# Fitting a helical minibinder to a WYL domain-containing protein

The surface this binder covers is a stretch of β-strands, bordered by loops and part of a helix, on a WYL domain-containing protein from Enterobacteriaceae. It presents aromatic and aliphatic side chains alongside exposed backbone. The structures and binding effects described here are all computed rather than measured.

Target sequence: MQRKQALVVDYRSMTNEPAIRTLYPTAFAHDGHRWHVRAYCFKSKMFKDFVLGRFFKIVEFVSPPTSIPQDVDWNTFIDVVIGPNPNYDMNKRLSIEHDYQMVKGEAKIHIRKAQLYYLNRRLNLDINSDGSIDDKQQIIMLRIDESKTY

Starting binder, 93 residues: DYDDFDDLDELLDKLYRALLKFIKSDDDDDVFEVLRNLLKGNGPEKTEKIEEKMNEAIIEALLSGVSAKKIEKSMDKFMKKFLKELKKEKKKR

The binder's helix 3 lies across target Pro25, Thr26 and Phe28 and reaches Leu7 and Phe61. Its helix 4 meets target Leu52, and both helices touch target Trp35. Every mutation is in the binder, and each variant is compared with its parent, the best design so far.

## Helix 3 and the target's strands

It is through p.Glu51Ala + p.Leu62Glu + p.Asp76Ser that the binder is modified, and its predicted affinity falls sharply. The variant cannot be placed reliably on the target. In the parent, Leu62 rests against target Leu7 and Ile58, Asp76 hydrogen-bonds to target Trp35, and Glu51 has no lasting partner. Burying a carboxylate among hydrophobic residues is probably costly, but the mutations are not tested separately. The parent stays.

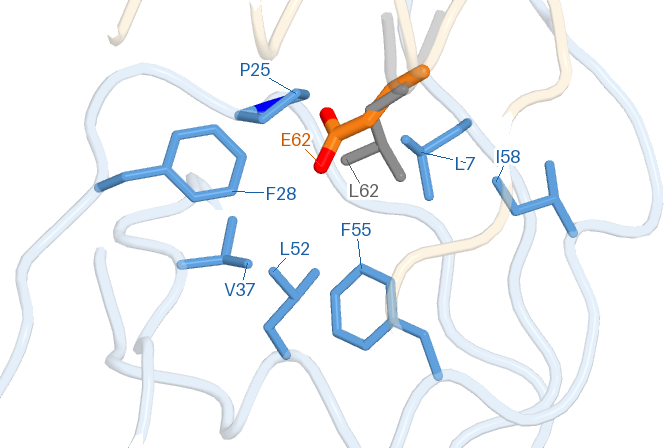
Mutation p.Leu62Glu, laid onto the parent's pose, with the old side chain gray, the new one orange, and target residues including Leu7, Phe28 and Ile58 blue. These views use one predicted model apiece and draw its polar contacts as dashes; the text follows the consensus of the predictions, so the two can differ.

The likely effect of p.Asn55Phe is that binding gets neither stronger nor weaker. Binder Asn55 hydrogen-bonds to the backbone of target Phe28, whereas the ring lies along target Pro25 through Phe28. Binder Ile59 also loses touch with target Thr26. New packing may roughly repay what is lost, and the parent is kept.

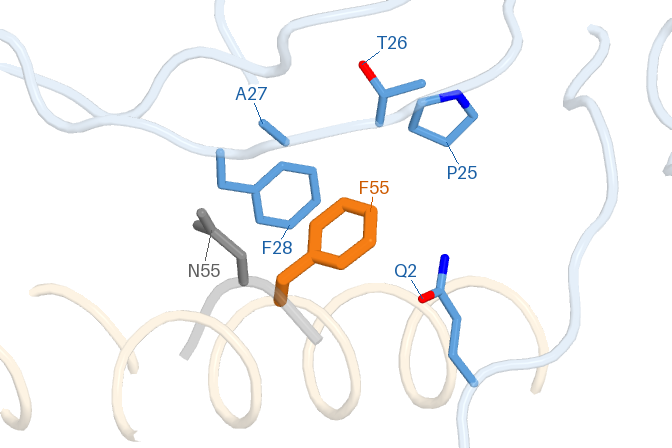
Mutation p.Asn55Phe beside target Pro25, Thr26, Ala27 and Phe28.

It is p.Asn55Lys that is evaluated next, and the result is predicted to bind more loosely than the parent. No dependable bound structure emerges, so contacts cannot explain the drop. A flexible, charged lysine may supply neither asparagine's backbone hydrogen bond nor phenylalanine's packing. It is discarded.

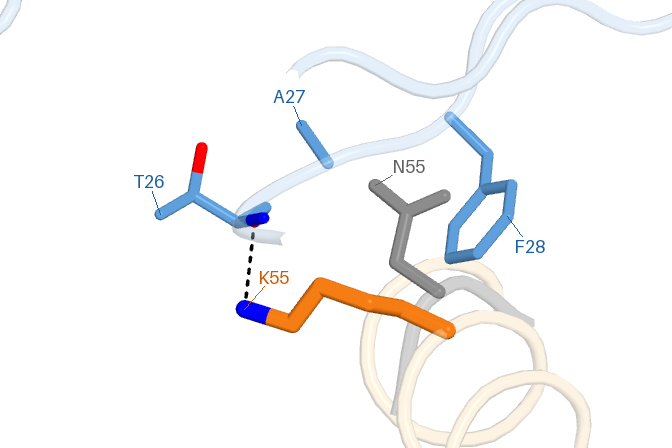
Mutation p.Asn55Lys with target Thr26, Ala27 and Phe28.

The model says p.Leu62Phe leaves the interface about as strong as before. The ring keeps target Leu7 and trades target Ile58 for Leu52 and Phe55. This hydrophobic patch seems to accept either nonpolar shape without rewarding extra bulk, and the binder retains Leu62.

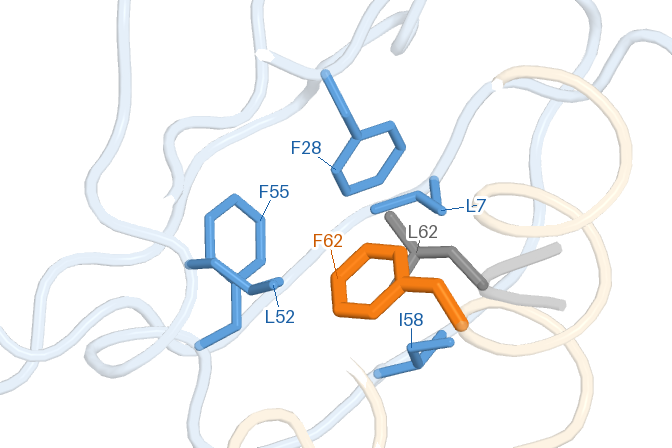
Mutation p.Leu62Phe among target Leu7, Leu52, Phe55 and Ile58.

The binder with p.Leu63Tyr should, by prediction, bind more avidly than the parent. Leucine touches target Gln5 and Phe61. Tyrosine keeps both, extends to target Arg3, Leu7 and Pro25, and hydrogen-bonds to the Gln5 backbone. Nearby, binder Leu62 gains target Phe28 while binder Ile59 loses target Pro25. A ring with a polar tip plausibly suits this spot, where hydrophobic side chains adjoin an accessible loop backbone. This variant becomes the parent.

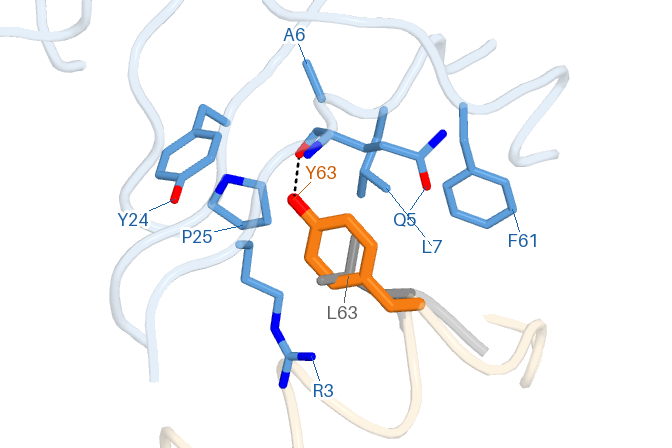
Mutation p.Leu63Tyr with target Arg3, Gln5, Leu7, Pro25 and Phe61.

The binder is next modified through p.Asn55Ala, and its computed affinity falls. Asparagine touches target Ala27 and bonds to the Phe28 backbone, while alanine only leans on Phe28. Binder Ile58 and Leu62 pick up target Trp35 and Leu52, respectively, apparently without making up the difference. Alanine likely gives up the hydrogen bond without the broad packing that phenylalanine offers in exchange. The parent is unchanged.

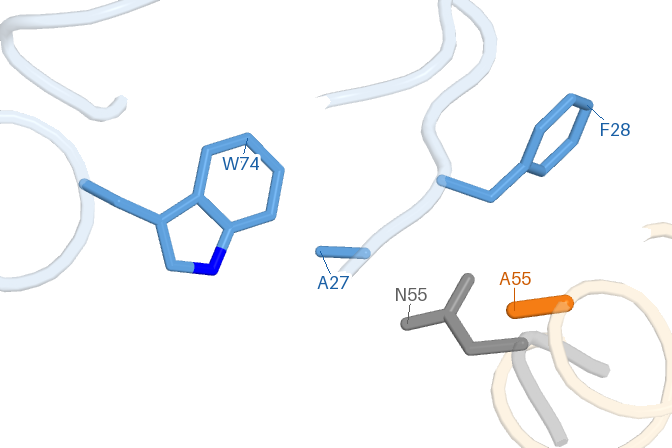
Mutation p.Asn55Ala near target Ala27, Phe28 and Trp74.

The expected effect of p.Ile59Leu is that binding gets stronger. The residue itself touches less, keeping target Phe28 but leaving Arg3 and Thr26. The gains lie elsewhere: binder Asn55 settles against target Phe28, binder Ile58 meets target Trp35, and binder Asp76 hydrogen-bonds to target His30. Leucine branches farther from the backbone and generally suits helices better, which may help the binder seat itself. Leu59 is carried forward.

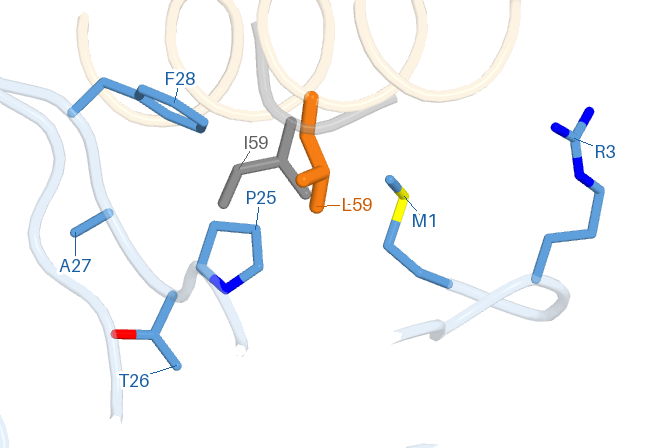
Mutation p.Ile59Leu with target Arg3, Pro25, Thr26 and Phe28.

With p.Leu62Ser under evaluation, the resulting binder is predicted to be far looser than the parent. Leucine lies against target Phe28 and Ile58, whereas the serine variant has no trustworthy placement. Since phenylalanine is tolerated and the glutamate-containing variant fares badly, position 62 appears to need hydrophobic bulk. Leucine stays.

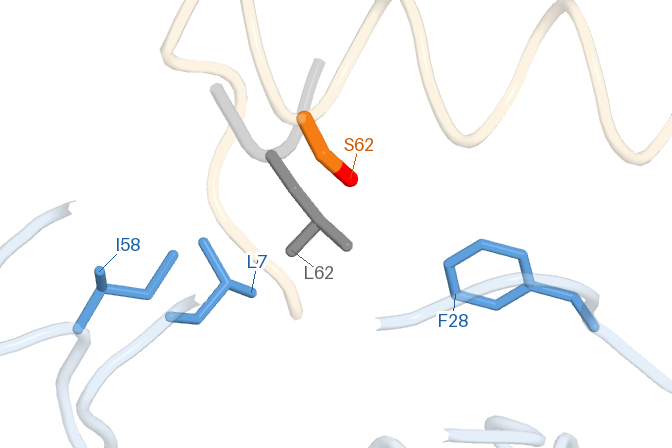
Mutation p.Leu62Ser facing target Leu7, Phe28 and Ile58.

## The polar rim

According to the model, p.Glu60Gln leaves the strength of the interface intact. Glu60, on binder helix 3, forms a salt bridge with target Arg3, while neutral glutamine only grazes target Gln2. Exposed ion pairs often contribute little because water competes for both partners, which may apply here. The parent is retained.

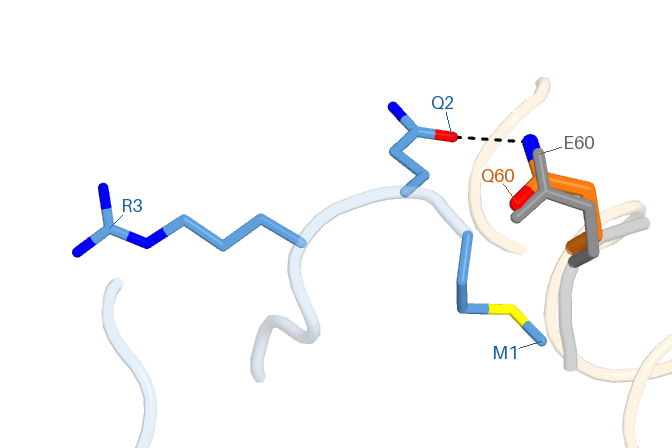
Mutation p.Glu60Gln beside target Met1, Gln2 and Arg3.

The binder with p.Lys69Gln is expected to bind about as avidly as the parent. On helix 4, lysine has no consistent partner, whereas glutamine hydrogen-bonds to the backbone of target Gly53 and Phe55. Meanwhile, the bridge from binder Glu60 to target Arg3 disappears. These changes may cancel, or each may be worth little. The mutation is not kept.

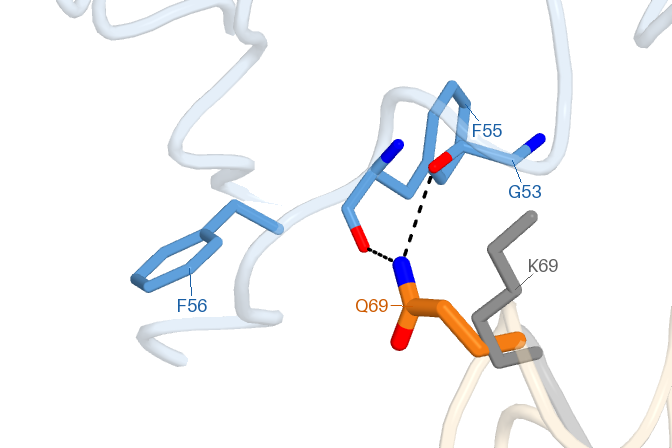
Mutation p.Lys69Gln near target Gly53, Phe55 and Phe56.

## Around target Phe28 and Trp35

It is through p.Asn55Ser + p.Ile58Met + p.Met79Tyr that the binder now changes, and its modelled affinity rises. Ser55 preserves both packing and the backbone hydrogen bond at target Phe28. Met58 keeps target Phe28 and Trp35, and Tyr79, on helix 4, keeps target His30 and Trp35. Binder Leu59, Leu62 and Tyr63 gain target Thr26, Leu7 and Pro25, respectively, although binder Asp76 loses its bond to target His30. Flexible methionine and aromatic tyrosine may fit the target's rings more closely, but no single mutation can be credited. All three pass into the new parent.

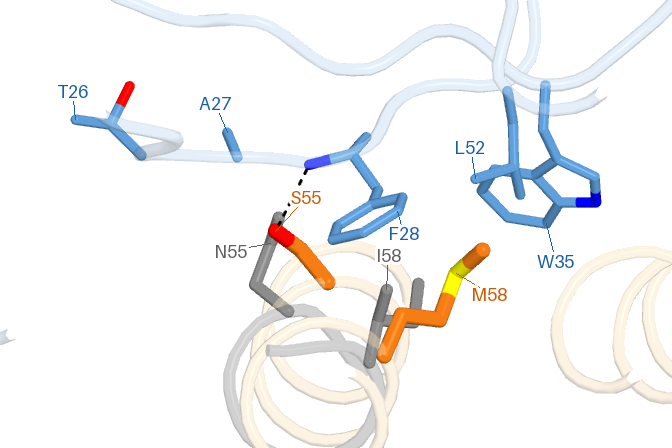
Mutations p.Asn55Ser + p.Ile58Met with target Ala27, Phe28 and Trp35.

The likely effect of p.Ser55Tyr + p.Ala68Pro + p.Tyr79Phe is that predicted binding gets much weaker. Tyr55 touches target Ala27, Phe28 and Trp74 but lacks serine's backbone hydrogen bond. Pro68 retains alanine's target partners, Leu52 and Phe55, and Phe79 retains target His30 and Trp35. Proline could strain helix 4, and the missing hydroxyl at position 79 could matter. Because phenylalanine is tolerated at position 55 in an earlier parent, the lost bond alone is a doubtful explanation for so large a drop. The parent stands.

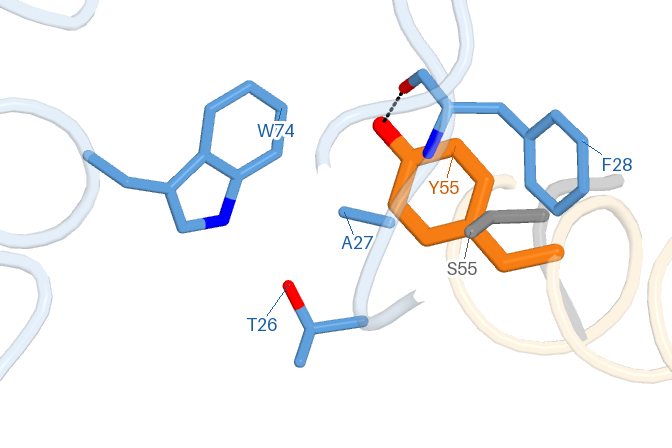
Mutation p.Ser55Tyr beside target Ala27, Phe28 and Trp74.

## The flanks of the interface

It is p.Glu48Ile + p.Ala68Leu + p.Lys90Ala that is evaluated here, and the result is computed to bind more tightly than the parent. On helix 3, Glu48 only skims target Phe77 and His110. Isoleucine nestles against both, and binder Pro44 joins it at His110. Leu68 keeps target Leu52 and Phe55 and adds target Ile58. Ala90 brushes target Gln101, where lysine has no stable contact. Binder Leu62 loses target Leu7 and Ile58, and binder Tyr63 loses target Pro25. Wider nonpolar coverage plausibly outweighs those losses, though the individual contributions are unresolved. This variant becomes the parent.

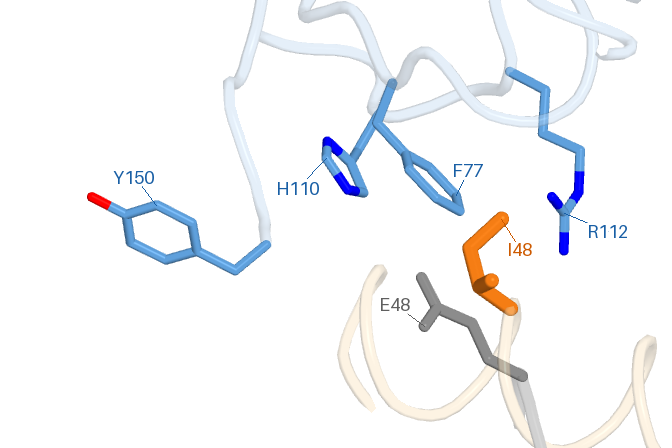
Mutation p.Glu48Ile with target Phe77, His110 and Arg112.

The model says p.Glu52Asp leaves the interface about equally strong. Both acids reach from helix 3 to form a salt bridge with target Arg112, so the shorter side chain appears sufficient but offers no advantage. Glu52 remains.

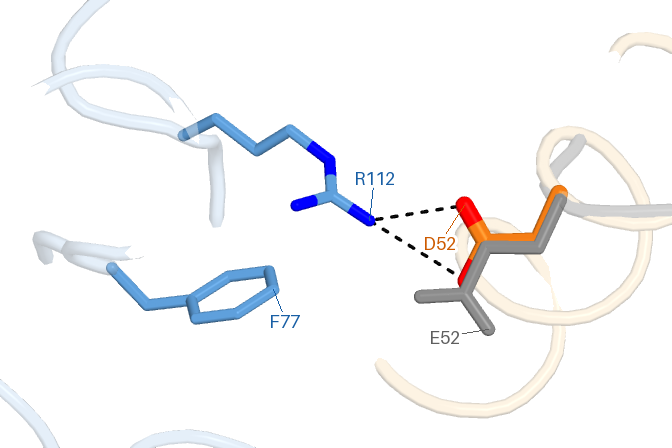
Mutation p.Glu52Asp near target Phe77 and Arg112.

## Across helices 3 and 4

The binder with p.Met58Ile + p.Tyr63Gln + p.Glu72His is expected to bind less avidly than the parent. Binder Ile58 keeps target Phe28 but loses Trp35. Gln63 still touches target Gln5 and bonds to its backbone, yet exchanges target Met1 and Phe61 for Lys4. His72, like glutamate, rests on target Leu52. Elsewhere, binder Ser55 shifts its packing from target Phe28 to Ala27, binder Leu62 regains target Leu7 and Ile58, and binder Leu68 loses target Leu52. Reduced packing against the target's rings is a reasonable, if unproven, explanation. These mutations are set aside.

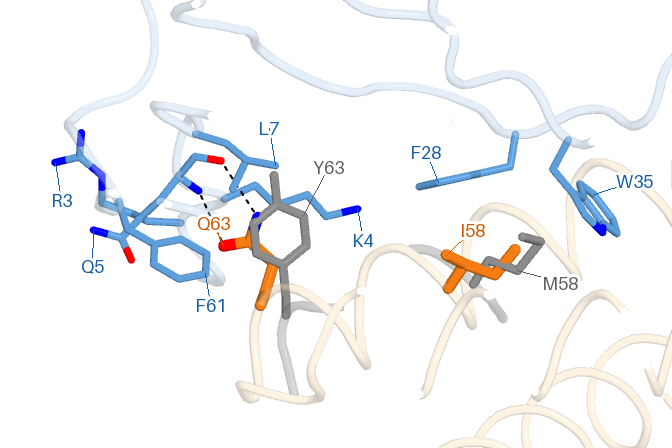
Mutations p.Tyr63Gln + p.Met58Ile with target Lys4, Gln5, Phe28, Trp35 and Phe61.

## The whole interface

The best design carries p.Glu48Ile + p.Asn55Ser + p.Ile58Met + p.Ile59Leu + p.Leu63Tyr + p.Ala68Leu + p.Met79Tyr + p.Lys90Ala. It is predicted to bind far better than the starting binder, with a confidently modelled interface.

Final sequence: DYDDFDDLDELLDKLYRALLKFIKSDDDDDVFEVLRNLLKGNGPEKTIKIEEKMSEAMLEALYSGVSLKKIEKSMDKFYKKFLKELKKEAKKR

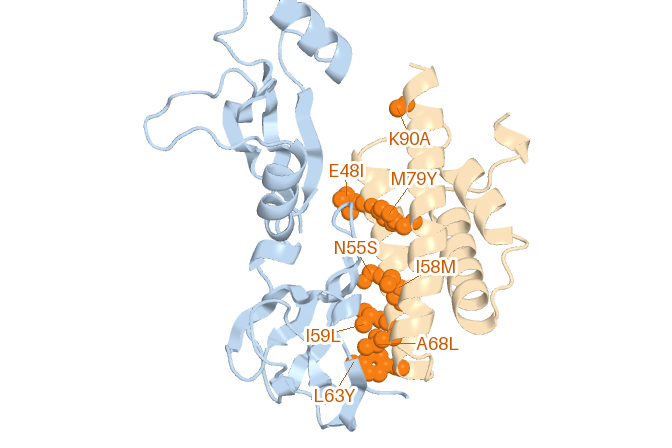
The final complex, with the target pale blue, the binder pale orange, and side chains that differ from the start as orange spheres.

The predictions favor a largely hydrophobic binder face centered on target Phe28 and Trp35, covered by binder Met54, Met58, Leu59, Met75 and Tyr79. Hydrogen bonds accompany that packing, from binder Ser55 to the target Phe28 backbone and from binder Asp76 to target Trp35. Single mutations give the clearest support to leucine at binder position 59, a large nonpolar residue at 62, and tyrosine at 63. Aliphatic side chains at 48 and 68, facing target Phe77 and Phe55, respectively, are favored as part of a combined change.

The predictions discourage small polar or charged residues at binder position 62, and alanine or lysine at 55. Less certainly, they caution against proline at 68 and against removing the ring at 63. The polar swaps tried at 52, 60 and 69 change little, suggesting that this target rewards well-fitted packing more than adjustments to its rim.